The target is the Brix domain-containing protein from Candidatus Hydrothermarchaeota archaeon.

Target sequence: MIVTTSRKPSQRTRSFCKRFARYIGAEYITRGKLSMKEILDMNSRIIYVTEFKGNPGRITIFDKGKEVLKINIKGVSLEYDKRKGYNRNRR

Starting minibinder sequence: ELVEVDIEFDPYGRIVFVPTFTSPDGERRTERRRFATRPRTADQRIRRLFEVIAELIRRLEAQ

A model of the two together, with the target as the first chain:
């Protein structure tokens, strides 16, 4: 199972996806210049994250190359990275 | 069956879960469920969101 993003993801989206991948034990794949066909061929289950106004806005789950679920995230603030990056660790 | 989910936050920061199901007839049905727990921090909010998404993924595997 892999987690990836739309192209040119924001820092918020990348951070969200890396954390989620670690949470569920999936592999985070940097989108880069990969096509959707290439991504769908990498694994039987793809967790695909697209953005809305620089935040994760939709998570589309593909199973064996077919979309099986669409999750829309509405009205959420994911600003914790701003504060976390400010005083993330004093070490 | 389950085809789409809207995840919203109410004014108190609680997650509102709005799944949409499609029957073989093409009929669409929605439900609206609110989680009682109020996240106190941004990290707790993200963790709750992760828990909801992970549960949806597990439900797909049960189909």
């Amino acid at each position: 199972m892999i987690v990836t993003t739309s192209r040119k993801p924001s820092q918020r989206t990348r951070s969200f996806c890396k954390r989620f991948a670690r949470y569920i034990g999936a592999e985070y794949i940097t989108r880069g210049k990969l096509s959707m066909k290439e991504i769908l061929d990498m694994n039987s289950r793809i967790i695909y994250v697209t953005e809305f106004k620089g935040n994760p806005g939709r998570i589309t789950i593909f199973d064996k190359g077919k979309e099986v679920l669409k999750i829309n995230i509405k009205g959420v603030s994911l600003e914790y990275d701003k504060r976390k990056g400010y005083n993330r660790n004093r070490r | 069956e389950l085809v789409e989910v809207d995840i919203e936050f109410d004014p108190y920061g609680r997650i509102v879960f709005v799944p949409t199901f499609t029957s073989p007839d093409g009929e669409r049905r929605t439900e609206r469920r609110r989680f009682a727990t109020r996240p106190r921090t941004a990290d707790q909010r993200i963790r709750r969101l992760f828990e909801v998404i992970a549960e949806l993924i597990r439900r797909l595997e049960a189909q």

No binder was made or assayed; all structures and binding effects are predictions.

## Trial 1

For the variant changing binder valine 5 to serine, glutamate 51 to leucine and isoleucine 57 to methionine, predicted affinity held about steady. Ser5 kept the backbone hydrogen bonds to target Lys70 and Asn72, and Met57, still hydrophobic, lay against target Phe20, Ile47 and Ile61 as before. Position 51 only grazed target Tyr23 in either form. The starting design remained the current lead.

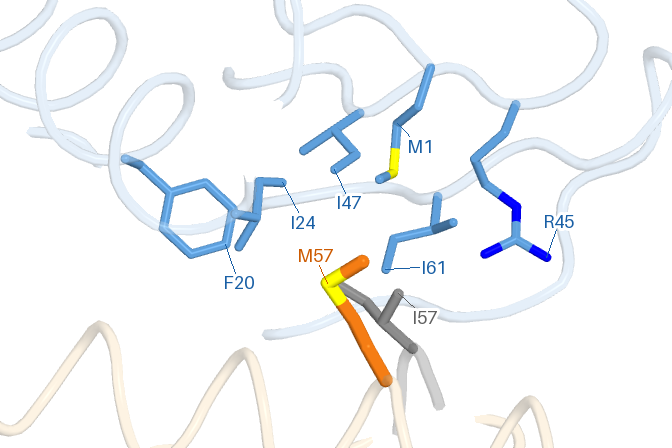
Isoleucine 57 (gray) to methionine (orange), with target Phe20, Ile47 and Ile61 in blue. Dashes in these pictures mark polar contacts in a single prediction; the text follows the consensus of the predictions, so the two can differ.

## Trial 2

The variant with valine 3 to phenylalanine, alanine 42 to phenylalanine and arginine 45 to methionine was a worse predicted binder than the current lead. Phe42 met target Glu79 and Asp81 instead of Tyr80, plausibly poor surroundings for a nonpolar ring, and Met45 lost a glancing contact with target Ser77. Phe3 reached target Leu69, but binder Leu60 left both Leu69 and Ile61.

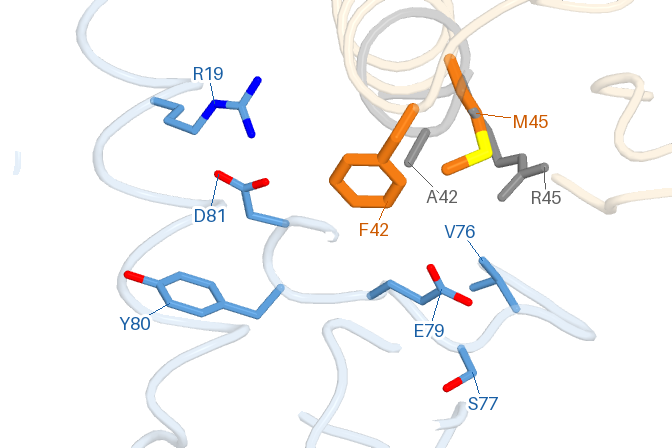
Alanine 42 to phenylalanine and arginine 45 to methionine, with target Ser77, Glu79, Tyr80 and Asp81.

## Trial 3

Once valine 3 to tryptophan and isoleucine 46 to tryptophan were introduced, the modelled interaction weakened. Trp3 added a backbone hydrogen bond to target Val68. Trp46 kept target Leu78 but exchanged Arg19 and Tyr80 for Phe16, so the large indole may have fitted this helix position poorly.

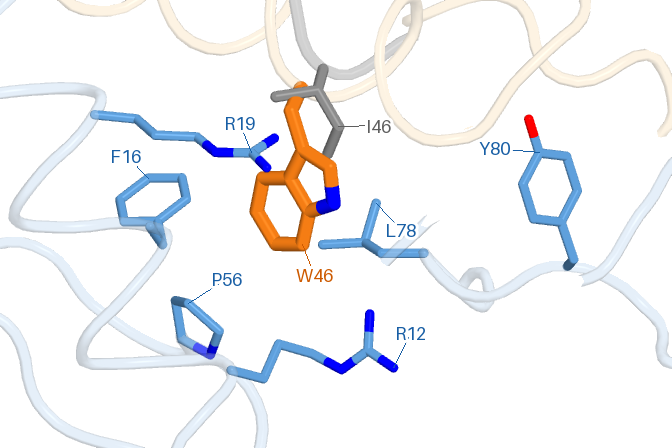
Isoleucine 46 to tryptophan, with target Phe16, Arg19, Leu78 and Tyr80.

## Trial 4

Should the binder carry glutamate 8 to leucine and leucine 49 to lysine, its affinity was predicted to fall. Leu8 preserved the contact with target Lys74. Leu49 had rested against target Phe16, whereas Lys49 only brushed Phe16 and Ile73, suggesting that a charge was unsuited to this nonpolar patch.

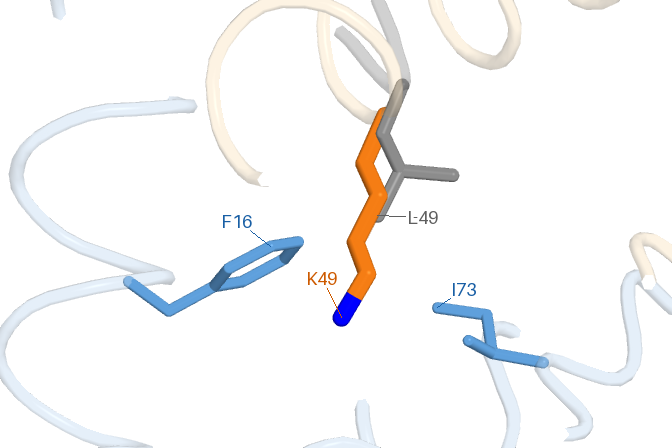
Leucine 49 to lysine, with target Phe16 and Ile73.

## Trial 5

For the variant with glutamate 8 to methionine and isoleucine 46 to leucine, computed affinity was about unchanged. Met8 still lay against target Lys74, so the acid appeared dispensable. Leu46 kept target Arg19 and traded Leu78 and Tyr80 for Phe16, apparently an acceptable exchange for a side chain of equal size. Neither swap was retained.

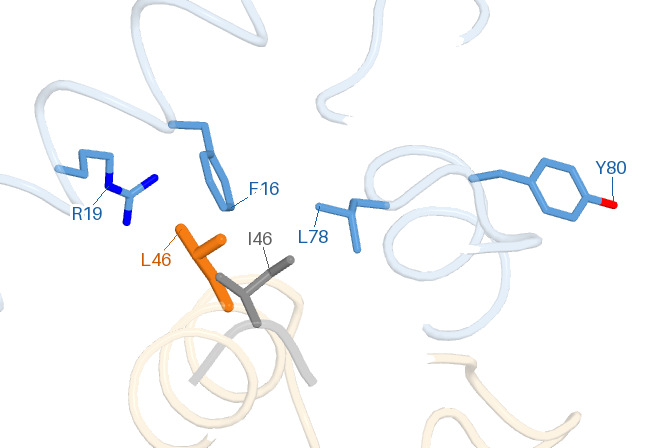
Isoleucine 46 to leucine, with target Phe16, Arg19, Leu78 and Tyr80.

## Trial 6

The variant with isoleucine 7 to aspartate and aspartate 43 to tryptophan was predicted to bind less well than the current lead. Ile7 had touched target Ile71 and made backbone hydrogen bonds to Asn72 and Lys74; Asp7 met target Val76 instead. The binder shifted, and its first strand slid along the target, perhaps to avoid burying the new charge. Trp43 lost the salt bridge to target Arg19.

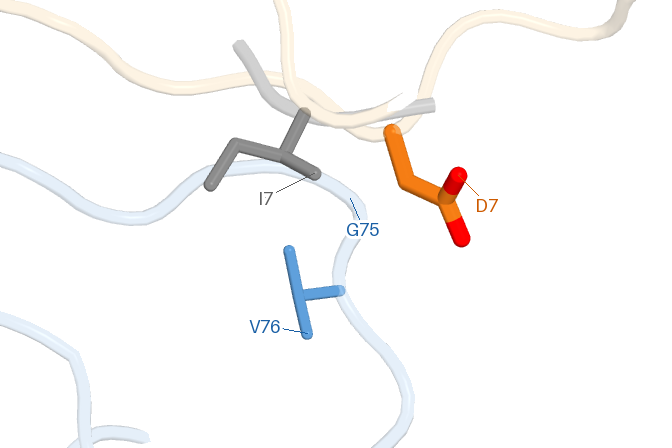
Isoleucine 7 to aspartate, with target Gly75 and Val76 and the old binder overlaid on the new pose.

## Trial 7

With valine 5 to phenylalanine and isoleucine 46 to valine in place, the predicted interaction weakened. Phe5 kept its backbone bonds and reached target Leu69. The shorter Val46 retained target Leu78 but lost Arg19 and Tyr80, which may have outweighed the gains along the strand.

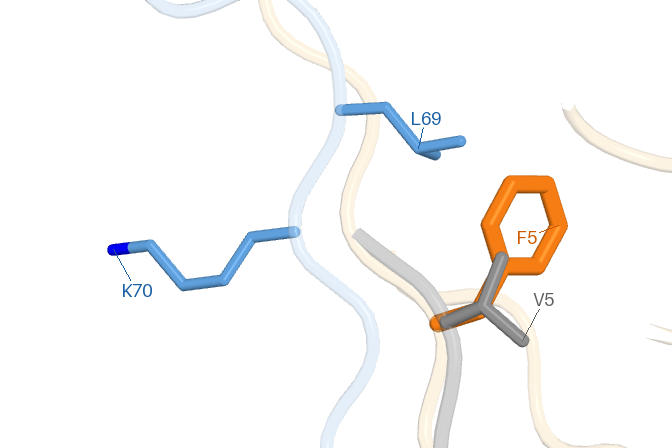
Valine 5 to phenylalanine, with target Leu69 and Lys70.

## Trial 8

If the binder carried phenylalanine 9 to isoleucine and phenylalanine 50 to valine, its affinity was expected to drop. Ile9 gained target Leu78 and a backbone bond to Lys74. Phe50 had spanned target Phe16, Arg19, Phe20 and Tyr23; Val50 lost Arg19 and probably filled this aromatic cluster less completely.

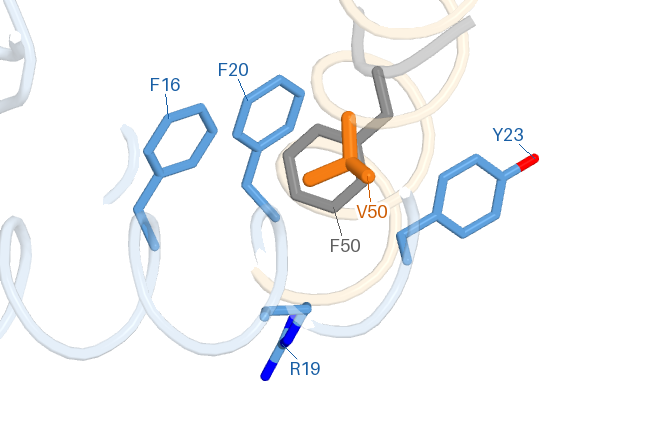
Phenylalanine 50 to valine, with target Phe16, Arg19, Phe20 and Tyr23.

## Trial 9

For the variant with leucine 2 to methionine and arginine 45 to glutamate, predicted affinity declined. Met2 gave up target Leu69 and only skimmed Glu67 and Val68. Binder Glu45 made no lasting contact, and reversing the charge near the target's acidic Glu79 and Asp81 may have been unfavorable.

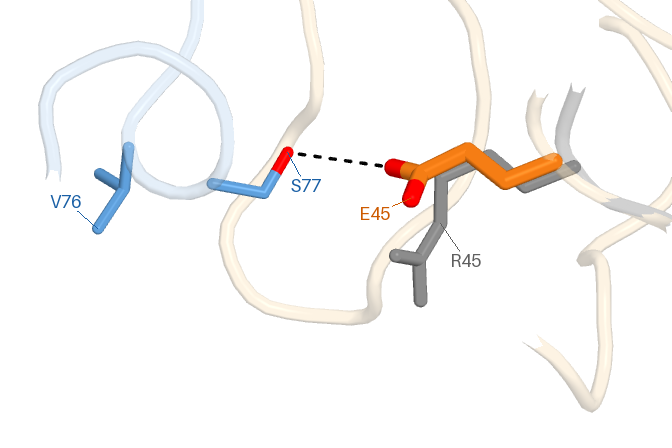
Arginine 45 to glutamate, with target Val76 and Ser77.

## Trial 10

The variant with valine 5 to histidine and aspartate 6 to asparagine was a poorer modelled binder than the current lead. His5 preserved the backbone pairing. Asn6 kept the hydrogen bond to target Asn72 but lost both packing and a salt bridge with Lys74. Removing that charge was a plausible cause, although the swap was not isolated.

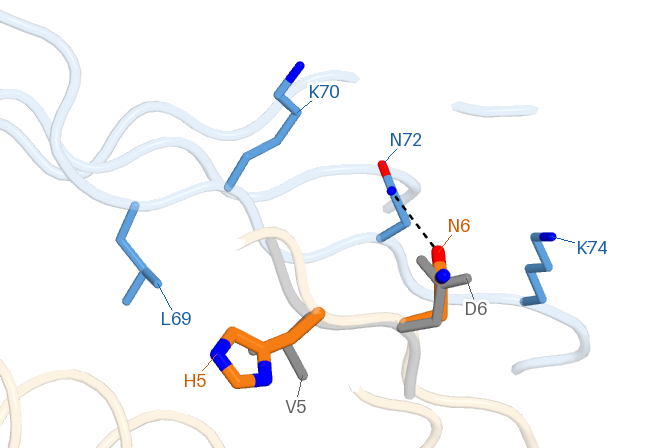
Valine 5 to histidine and aspartate 6 to asparagine, with target Lys70, Asn72 and Lys74.

## Trial 11

Once valine 3 to glutamate, phenylalanine 9 to glutamine and leucine 49 to tryptophan were introduced, the computed interaction weakened. Glu3 kept its backbone bond to target Lys70, Gln9 still touched target Val76, and Trp49 added target Ile73 and Val76 to Phe16. These contacts did not explain the decline.

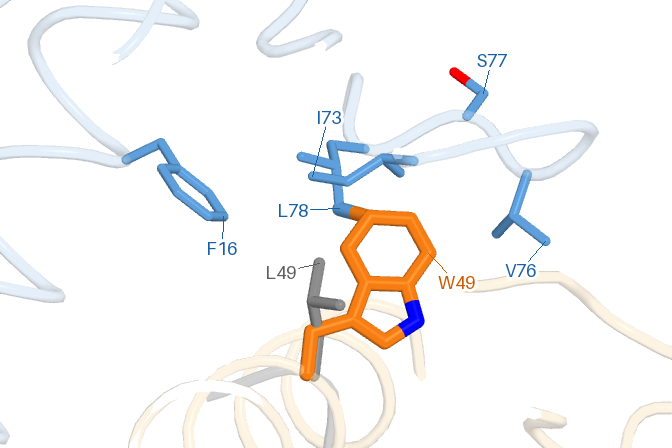
Leucine 49 to tryptophan, with target Phe16, Ile73 and Val76.

## Trial 12

Should the binder carry valine 5 to alanine, aspartate 43 to alanine and isoleucine 57 to leucine, its affinity was predicted to stay about level. Ala5 kept the backbone bonds, Ala43 lost the salt bridge to target Arg19, and Leu57 retained only target Ile61. New contacts, from binder Phe9 to the backbone of target Lys74 and from binder Arg47 to target Tyr23, may have compensated. The current lead was unchanged.

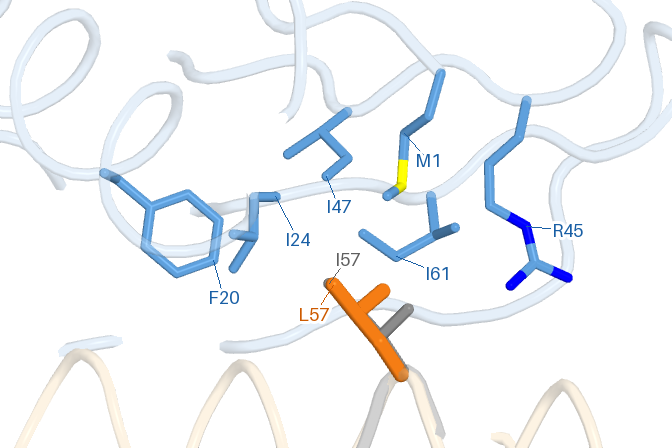
Isoleucine 57 to leucine, with target Phe20, Ile47 and Ile61.

## Trial 13

For the variant with alanine 42 to glycine, phenylalanine 50 to tyrosine and alanine 54 to proline, modelled affinity decreased. Tyr50 added a hydrogen bond to target Arg19 and Pro54 pressed against target Phe20 and Ile24. However, binder Gly42, Leu56 and Ile57 lost target Tyr80, Ile71 and Phe20, respectively. Glycine and proline both tend to destabilize helices, which could account for this.

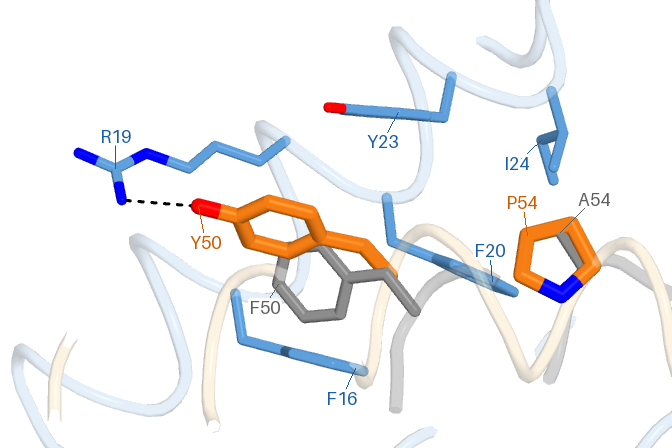
Phenylalanine 50 to tyrosine and alanine 54 to proline, with target Arg19, Phe20, Tyr23 and Ile24 and the old binder overlaid on the new pose.

## Trial 14

The variant with leucine 2 to histidine, isoleucine 7 to valine and isoleucine 46 to valine was a weaker predicted binder than the current lead. His2 replaced packing against target Leu69 with a hydrogen bond to Glu67. Val7 kept its backbone bonds but fell short of target Ile71, and Val46 touched only target Phe16. Reduced hydrophobic contact at any of these sites could have contributed.

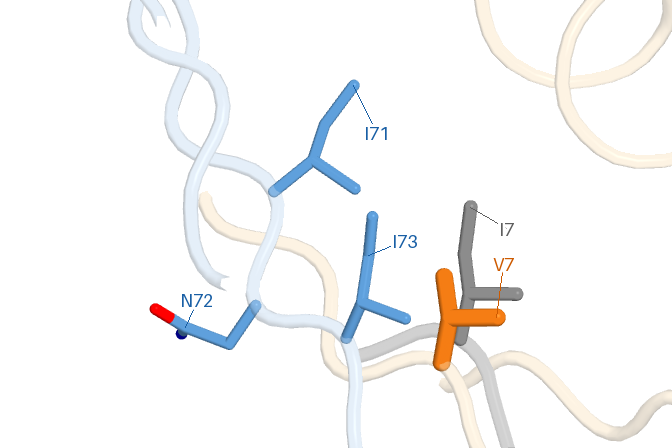
Isoleucine 7 to valine, with target Ile71, Asn72 and Ile73.

## Trial 15

Once valine 3 to threonine and aspartate 43 to alanine were introduced, the predicted interaction strengthened. Thr3 kept the backbone bond to target Lys70, while Ala43 gave up the salt bridge to target Arg19, so the contacts did not explain the gain. Threonine suits exposed strands and alanine suits helices, which may have helped the binder's fold. This variant became the current lead.

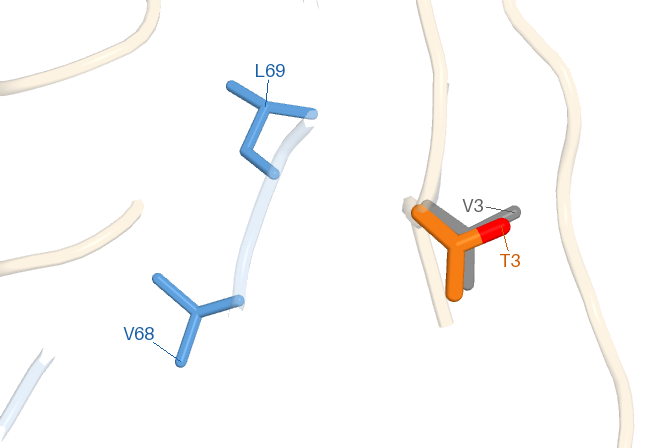
Valine 3 to threonine, with target Val68 and Leu69.

## Trial 16

If the binder carried isoleucine 7 to alanine and alanine 43 to glycine, its affinity was expected to fall steeply. Ala7 kept the backbone bonds but lost target Ile71, as aspartate and valine had, suggesting that strand pairing alone was insufficient here. Gly43 only grazed target Tyr80 and may also have loosened the helix.

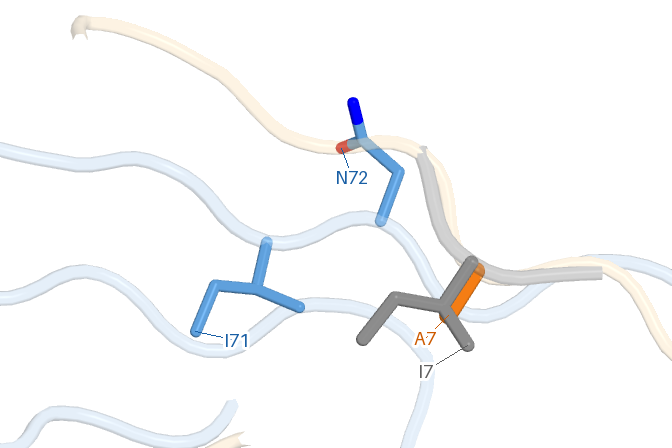
Isoleucine 7 to alanine, with target Ile71 and Asn72.

## Trial 17

For the variant with phenylalanine 21 to tyrosine and isoleucine 57 to leucine, computed affinity improved. Position 21, on the binder's second strand, had no lasting target contact in either form. Leu57 met target Phe20, Ile47 and Ile61, just as isoleucine had. Its shape or greater helix preference may have helped, but the same swap had appeared in trial 12 without a net gain, so the cause remained uncertain. Both swaps were carried forward.

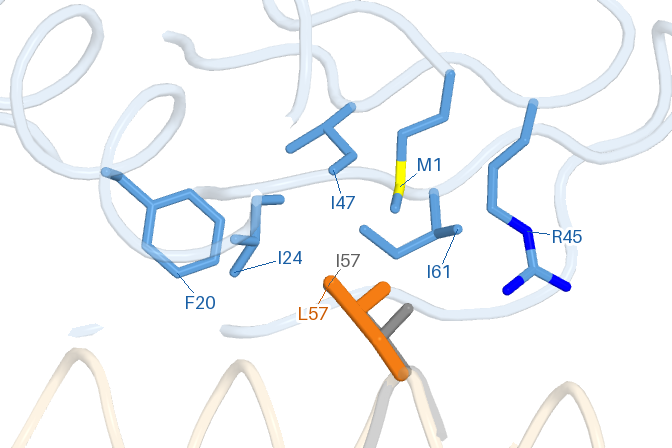
Isoleucine 57 to leucine, with target Phe20, Ile24, Ile47 and Ile61.

## Trial 18

The variant with arginine 14 to phenylalanine, glutamate 27 to arginine and leucine 49 to isoleucine was a better predicted binder than the current lead. Positions 14 and 27, on the second and third strands, made no lasting target contact before or after. Ile49 kept target Phe16 and Ile73, while binder Ile53, one helical turn away, gained target Ile59. The helix may have seated more snugly, though no single swap could be credited. All three entered the current lead.

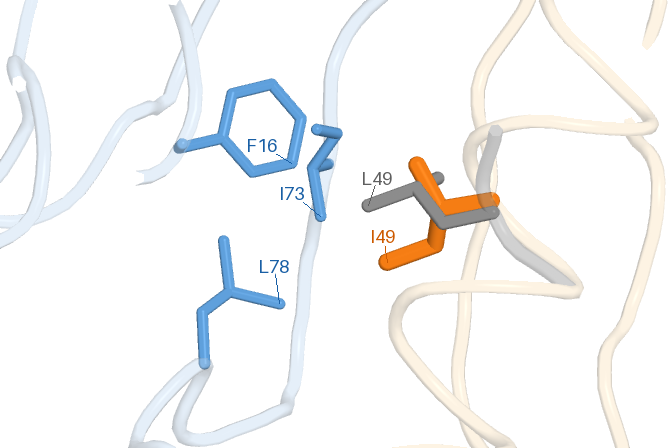
Leucine 49 to isoleucine, with target Phe16, Ile73 and Leu78.

## Trial 19

With valine 5 to alanine and glutamate 61 to aspartate introduced, the modelled interaction persisted essentially unaltered. Ala5 kept its backbone bonds, and Asp61 turned a faint contact with target Arg45 into a salt bridge. Perhaps offsetting this, binder Phe9 lost its backbone bond to target Lys74, and binder Ile49 and Ile53 lost target Ile73 and Ile71, respectively. Neither swap was kept.

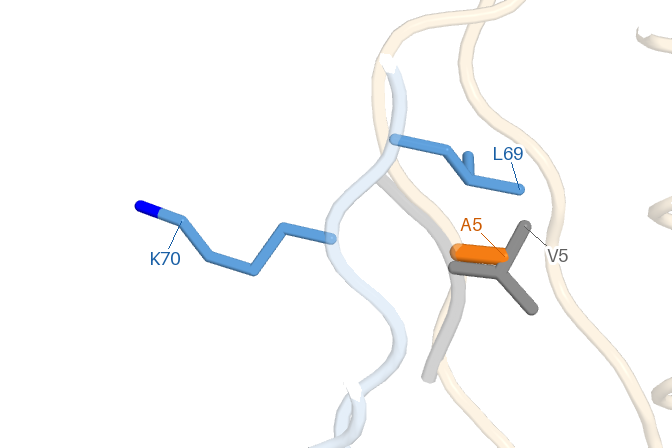
Valine 5 to alanine, with target Leu69 and Lys70.

## Final design

The best design was that of trial 18, predicted to bind far better than the start and with a confidently modelled interface. It combined valine 3 to threonine, arginine 14 to phenylalanine, phenylalanine 21 to tyrosine, glutamate 27 to arginine, aspartate 43 to alanine, leucine 49 to isoleucine and isoleucine 57 to leucine.

Final sequence: ELTEVDIEFDPYGFIVFVPTYTSPDGRRRTERRRFATRPRTAAQRIRRIFEVIAELLRRLEAQ

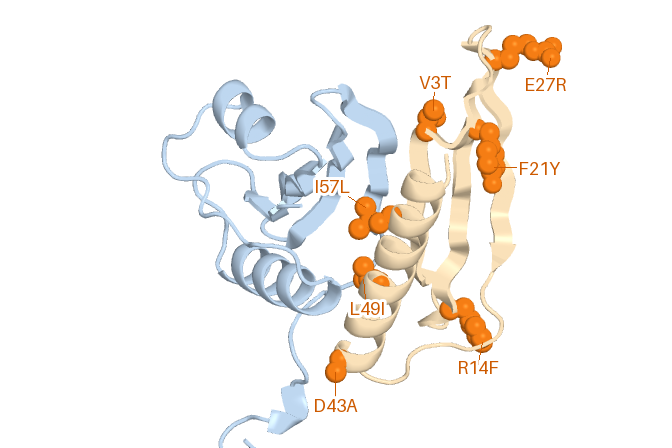
The final complex, with the target in pale blue, the binder in pale orange and side chains that differ from the start as orange spheres.

The predictions favored a binder whose first strand paired with the target backbone from Lys70 to Lys74. Along it, they favored isoleucine at position 7 to reach target Ile71, aspartate at 6 to pair with target Lys74, and leucine at 2 against target Leu69. Position 3 accepted threonine and position 5 small residues, whereas variants with larger side chains at either fared worse.

On the binder helix, the predictions favored a hydrophobic face: isoleucine or leucine at 46, 49 and 57, and phenylalanine at 50 among target Phe16, Phe20 and Tyr23. Binder Ile53, Leu56 and Leu60 completed this face but were never varied, and the salt bridge from position 43 was dispensable.

Because swaps always came in groups, these preferences were inferences. With that caveat, the predictions argued against charges at binder positions 7 or 49, smaller side chains at 7, 46 or 50, tryptophan at 46 or 49, and glycine or proline within the helix.